# Antibody Fv designs against a clostridial HPt domain-containing protein

Target, an HPt domain-containing protein from Clostridia: MFAQDEGFASLGKCLADGDLRNAFDVAHTLKGVAGNLGLTPMFNTISDIVEPLRAGTDKDTAENYKKLLDELEFFKKCI

Starting Fv, with each chain numbered sequentially: VH: EVQLQQSGAELVKPGASVKLSCKASGYTFTRFYMYWVKQRPGQGPEWIGEIDTTDGATKFNEKFKSKATLTVDKSSSTAYIQLSSLTSEDSAVYYCSSERFYDDSGQYVTYWGQGTTLTVSS VL: DVVMTQTPKFLLVSAGDRVTITCKASQSVSKAVAWYQQKPGQSPKLLIYYASNRHTGVPDRFTGSGYGTDFTFTISAVQAEDLAVYFCQQRYSAPYTFGGGTKLEIK

All structures and outcomes are computed rather than measured, with each effect inferred by comparing predicted interfaces.

## Design 1

Benchmarked against the starting design, heavy Y33→T + heavy G106→L ranks far lower for predicted binding. Heavy Y33, in CDR-H1, originally rests against target F24, H28 and R54, while heavy G106, in CDR-H3, only grazes target R21. The variant cannot be placed reliably. Threonine probably lacks the reach of the ring, although the added leucine may also contribute.

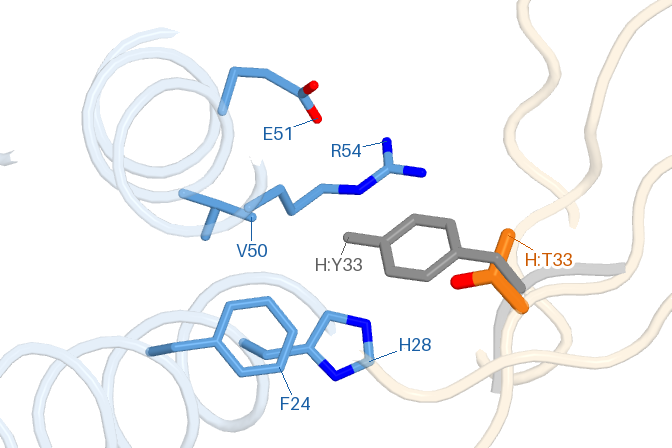
Heavy Y33→T (old side chain gray, new orange) overlaid on the earlier pose, with target F24, H28, V50, E51 and R54 in blue. The close-ups each come from a single predicted structure, whose polar contacts are dashed; a bond that most other predictions lack is treated as absent in the text.

## Design 2

Applied to the starting design, heavy D52→Y + light S30→K + light R91→M is predicted to disfavor binding strongly. Heavy D52, in CDR-H2, hydrogen-bonds to target H28 and forms a salt bridge with target K31. Light S30 brushes target T57, and light R91 lies near the like-charged target R54. No dependable pose emerges. Exchanging the aspartate for a bulky, neutral ring may outweigh any relief of that repulsion.

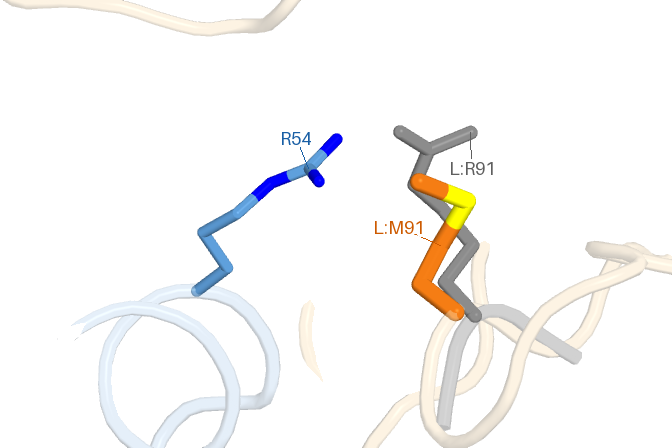
Light R91→M overlaid on the earlier pose, beside target R54.

## Design 3

Against the target, the heavy Y33→S + heavy S105→D form is predicted to perform far worse than the starting design, and its placement is uncertain. Aspartate could in principle complement target R21, which heavy S105 skims. Serine, however, offers little of the tyrosine's surface to target F24, H28 and R54, a likely cost shared with design 1.

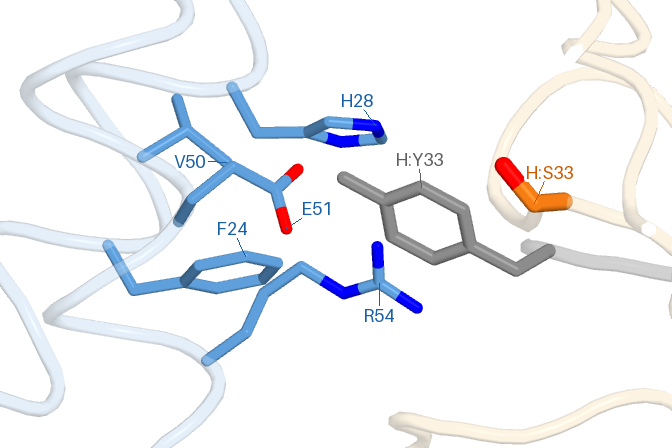
Heavy Y33→S overlaid on the earlier pose, with target F24, H28, V50, E51 and R54.

## Design 4

Compared with the starting design, the binder carrying heavy R31→L + heavy R100→K shows a loss of predicted affinity. Both arginines form salt bridges with target D25. Heavy K100 keeps its bridge and also meets target F24, whereas heavy L31 only skims target F24 and H28.

Elsewhere, heavy T54 takes up contact with target H28 as heavy Y33 loses it, and heavy D103 takes over from light K31 at target G56. Heavy Y102 gains a backbone hydrogen bond to target R54. These mixed changes point to no single cause.

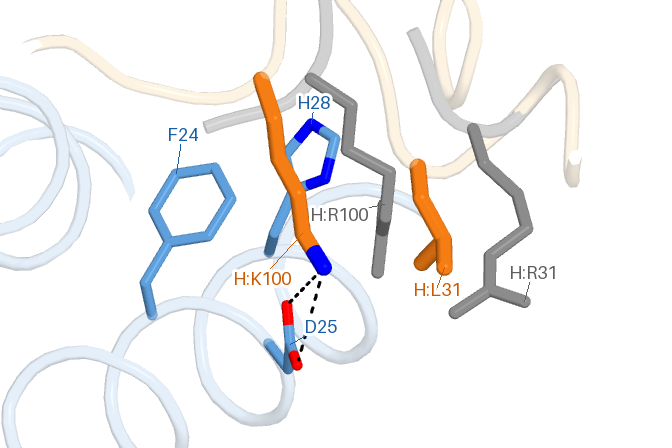
Heavy R100→K + heavy R31→L, with target F24, D25 and H28.

## Design 5

The heavy T54→V + light S30→T + light K31→E variant ranks far below the starting design for predicted binding. Heavy T54 originally lies at the margin of target H28, G32 and N36, light S30 brushes target T57, and light K31 rests on target G56. The replacements remove a hydroxyl, add a methyl group and reverse a charge. No reliable pose results, and these modest contacts do not explain so large a drop.

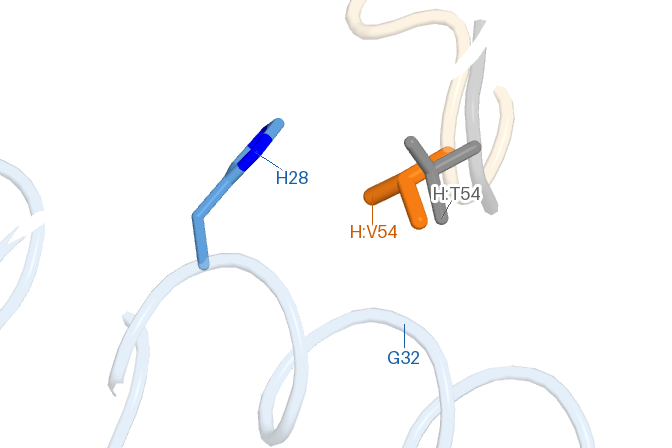
Heavy T54→V, with target H28 and G32.

## Design 6

Applied to the starting design, heavy G106→I + light Y96→P strongly disfavors modelled binding and leaves the pose unresolved. Light Y96, in CDR-L3, hydrogen-bonds to target E51. Proline removes the aromatic side chain and constrains the backbone, while isoleucine replaces a flexible glycine near target R21. Either could distort its loop.

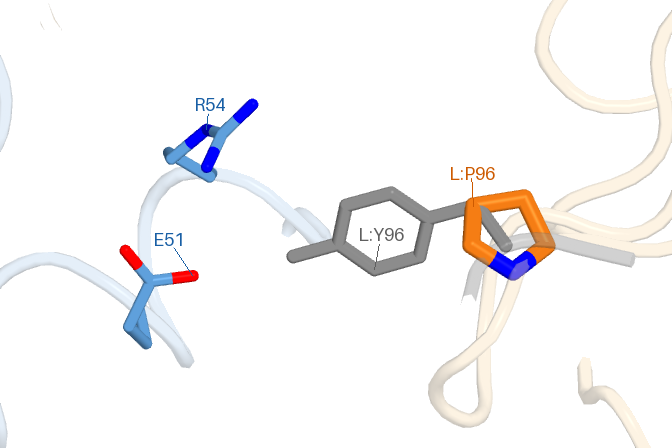
Light Y96→P, with target E51 and R54.

## Design 7

The heavy R100→G + heavy Y102→G + light A32→V form is expected to perform far worse than the starting design. The glycines remove the side chains that pair with target D25 and cover target R21, and they probably loosen CDR-H3. Valine adds bulk where light A32 already meets target A55. Without a trustworthy pose, these effects cannot be separated.

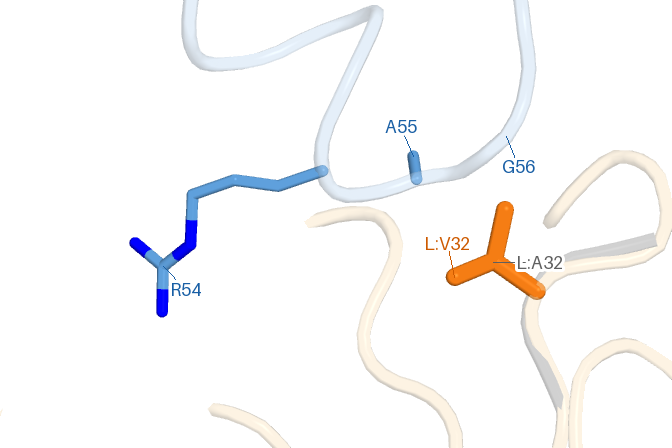
Light A32→V overlaid on the earlier pose, with target R54, A55 and G56.

## Design 8

Relative to the starting design, the binder carrying heavy R100→K + light A32→I + light Y50→I shows a large loss of predicted affinity, with no credible placement. Lysine can still reach target D25, as design 4 shows, so the light chain replacements are the likelier cause. Light Y50, in CDR-L2, lies across target R54, A55 and G56 and hydrogen-bonds to the backbone of that arginine. Branched isoleucines may fit this helix end less well than a flat ring and a small alanine.

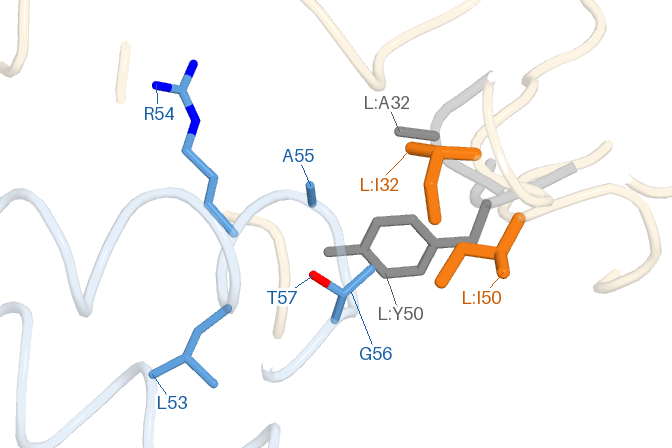
Light Y50→I + light A32→I, with target L53 through T57.

## Design 9

Benchmarked against the starting design, heavy D55→H + heavy F101→W + heavy G106→E ranks far lower for predicted binding. Heavy D55 originally pairs with target K31 and lies against target F43, and heavy F101 meets target F24. The variant has no well-defined pose. Histidine gives up the negative charge and tryptophan may crowd the site, while any benefit from glutamate near target R21 goes unseen.

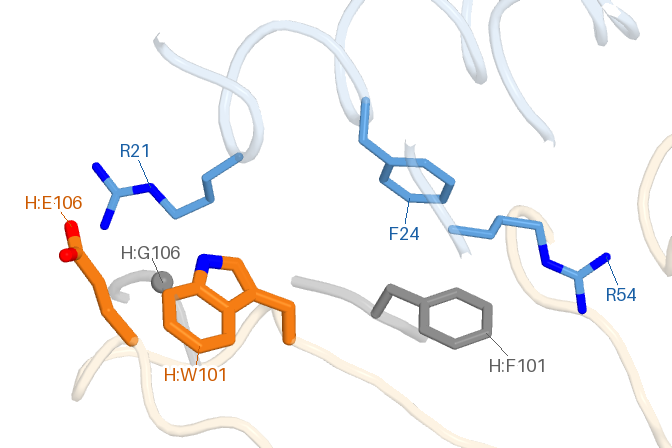
Heavy F101→W + heavy G106→E overlaid on the earlier pose, with target R21, F24 and R54.

## Design 10

Applied to the starting design, heavy F101→L + light R91→T is predicted to favor binding. Heavy L101 keeps the contact with target F24 and adds one with target R54. Light T91 lightly touches target A55 and removes a positive charge beside target R54.

Light Y96 shifts its hydrogen bond from target E51 to target R54 and lies against that arginine, and light Y92 gains contact with target A55. Heavy E50 no longer sits close to the like-charged target E51, although heavy R100 loses its bridge to target D25. A better environment for target R54 plausibly explains the gain, but neither replacement is isolated. Both are carried forward in the best design so far.

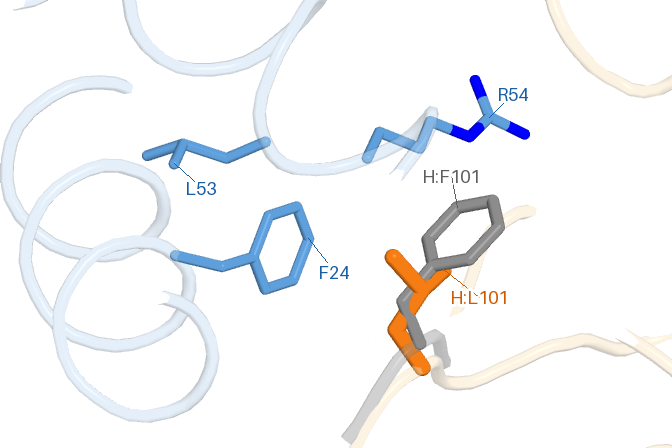
Heavy F101→L, with target F24, L53 and R54.

## Design 11

The heavy D55→I + light Y96→A form is predicted to perform far worse than the best design so far. Heavy I55 touches target K31, G32 and F43 but cannot form a salt bridge, and heavy D52 also loses its bridge to that lysine. Light A96 makes no consistent contact, giving up the tyrosine's hold on target R54. Weaker engagement of both basic residues probably outweighs a new contact between heavy T54 and target H28.

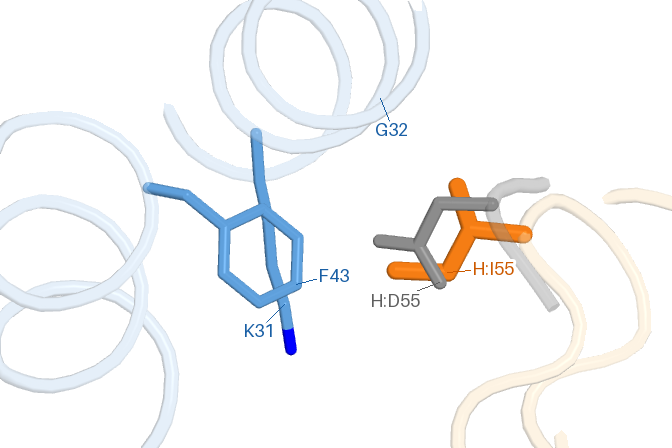
Heavy D55→I, with target K31, G32 and F43.

## Design 12

In comparison to the best design so far, the binder carrying heavy Y33→S + heavy D55→T shows a large loss of computed affinity and cannot be positioned with confidence. Small hydroxyl side chains replace the ring against target H28 and R54 and the acid paired with target K31. They probably supply neither the surface nor the charge these sites favor.

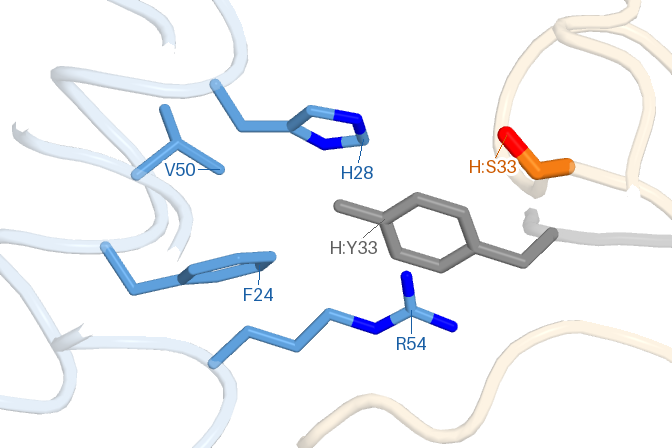
Heavy Y33→S overlaid on the earlier pose, with target F24, H28, V50 and R54.

## Design 13

Benchmarked against the best design so far, heavy Y33→H + light Y50→W ranks far lower for predicted binding, with an uncertain pose. Both positions stay aromatic, so ring character alone appears insufficient. Histidine is smaller and more polar against target H28 and R54, and tryptophan may be too broad for the spot beside target A55 and G56.

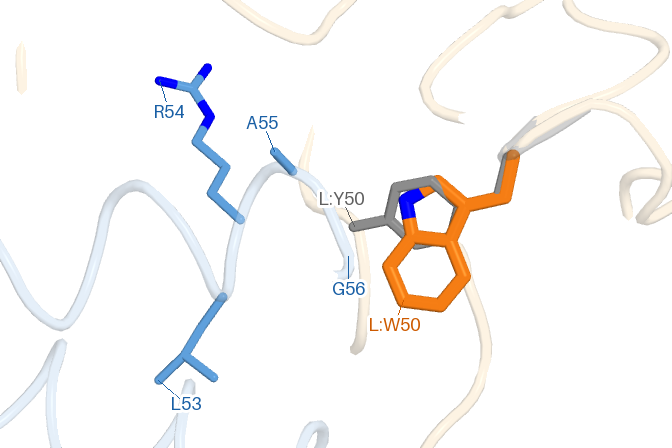
Light Y50→W overlaid on the earlier pose, with target L53 through G56.

## Design 14

Applied to the best design so far, heavy Y102→G + light Y96→E strongly disfavors predicted binding. Heavy Y102 covers target R21 and F24, whereas glycine only grazes target R21 and D25. Light E96 forms a salt bridge with target R54 in place of the tyrosine's hydrogen bond and packing. The new charge pair apparently cannot make up for the loss of the rings.

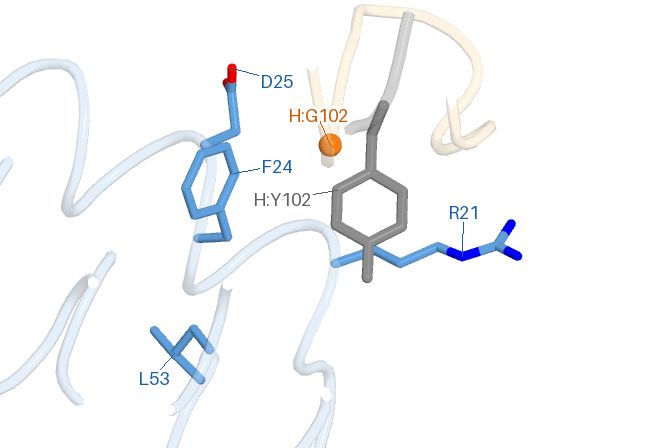
Heavy Y102→G, with target R21, F24, D25 and L53.

## Design 15

The heavy Y33→L + light A32→S form is expected to perform far worse than the best design so far, and no reliable pose is found. Leucine is hydrophobic but lacks the tyrosine's flat face for target H28 and R54. Serine puts a hydroxyl against the nonpolar target A55. Either mismatch could contribute.

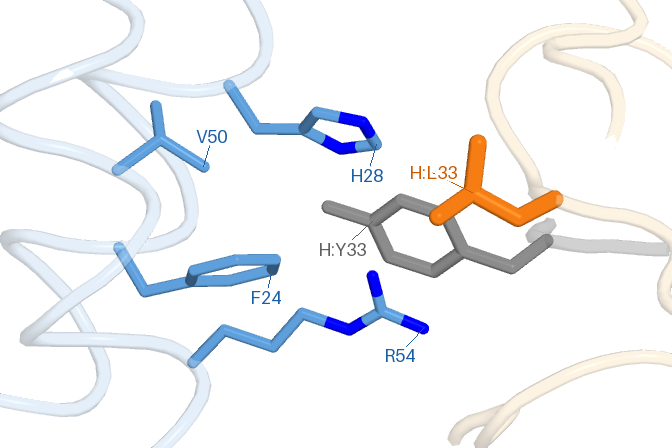
Heavy Y33→L overlaid on the earlier pose, with target F24, H28, V50 and R54.

## Design 16

Compared with the best design so far, the binder carrying heavy K59→Q + heavy L101→R + light K31→R shows a large loss of predicted affinity, leaving its placement unclear. Glutamine removes a positive charge near target R54 but forfeits the salt bridge with target E51. Heavy R101 introduces a positive charge where leucine meets target F24 and R54, a plausible source of repulsion. The light chain replacement, near target G56, conserves charge.

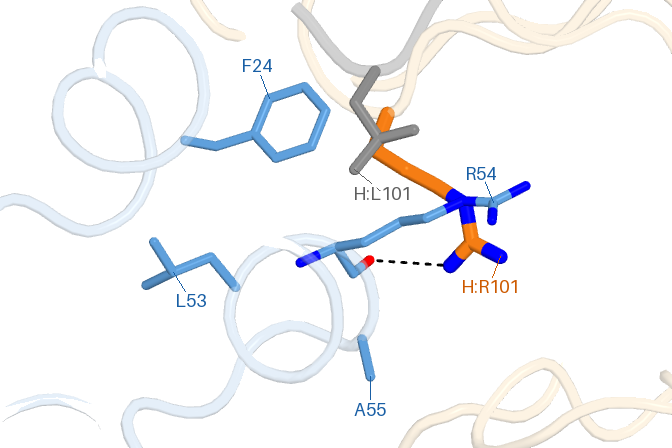
Heavy L101→R, with target F24, L53, R54 and A55.

## Design 17

Benchmarked against the best design so far, heavy R31→K + light Y50→F + light Y96→F ranks higher for predicted binding. Heavy K31 gives up the bridge to target D25 and only brushes target H28. Both phenylalanines lose their hydrogen bonds to target R54, but light F50 still covers target A55 and G56, and light F96 still lies against the arginine. The rings therefore seem to matter more than the hydroxyls, although the contacts do not explain the gain itself. All three replacements are kept.

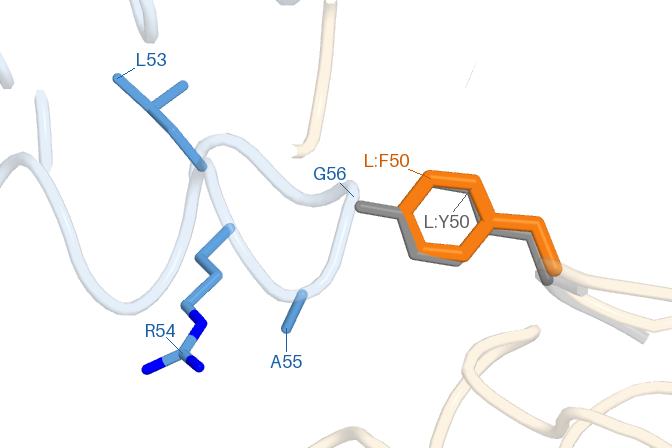
Light Y50→F, with target L53 through G56.

## What the predictions favor

Design 17 is the best overall. It carries heavy R31→K + heavy F101→L + light Y50→F + light R91→T + light Y96→F and outranks the starting design, with a moderately confident predicted interface.

Final sequence: VH: EVQLQQSGAELVKPGASVKLSCKASGYTFTKFYMYWVKQRPGQGPEWIGEIDTTDGATKFNEKFKSKATLTVDKSSSTAYIQLSSLTSEDSAVYYCSSERLYDDSGQYVTYWGQGTTLTVSS VL: DVVMTQTPKFLLVSAGDRVTITCKASQSVSKAVAWYQQKPGQSPKLLIYFASNRHTGVPDRFTGSGYGTDFTFTISAVQAEDLAVYFCQQTYSAPFTFGGGTKLEIK

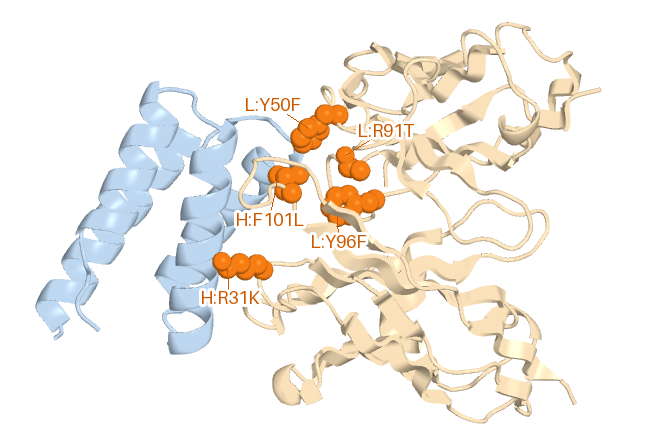
The final complex, with the target pale blue, the binder pale orange and side chains that differ from the start as orange spheres.

Because every design combines replacements, preferences at single positions are inferences. The predictions favor surrounding target R54 with tyrosine at heavy 33, leucine at heavy 101 and a six-membered aromatic ring at light 96. Heavy E50 supplies the countercharge, and light 91 appears better neutral.

Target H28 and K31 suit aspartates at heavy 52 and 55, with heavy T54 meeting target G32 and N36 nearby. Heavy K59 pairs with target E51, and heavy Y102 covers target R21 and F24. Target A55 and G56 suit phenylalanine or tyrosine at light 50, supported by light Y92 and a small alanine at light 32. Salt bridges to target D25 and the hydroxyls at light 50 and 96 appear dispensable.

The predictions argue against replacing heavy Y33, neutralizing the CDR-H2 aspartates or removing the rings at heavy 102 and light 96. They also disfavor enlarging heavy G106 or light A32, placing tryptophan at heavy 101 or light 50, and adding positive charge beside target R54.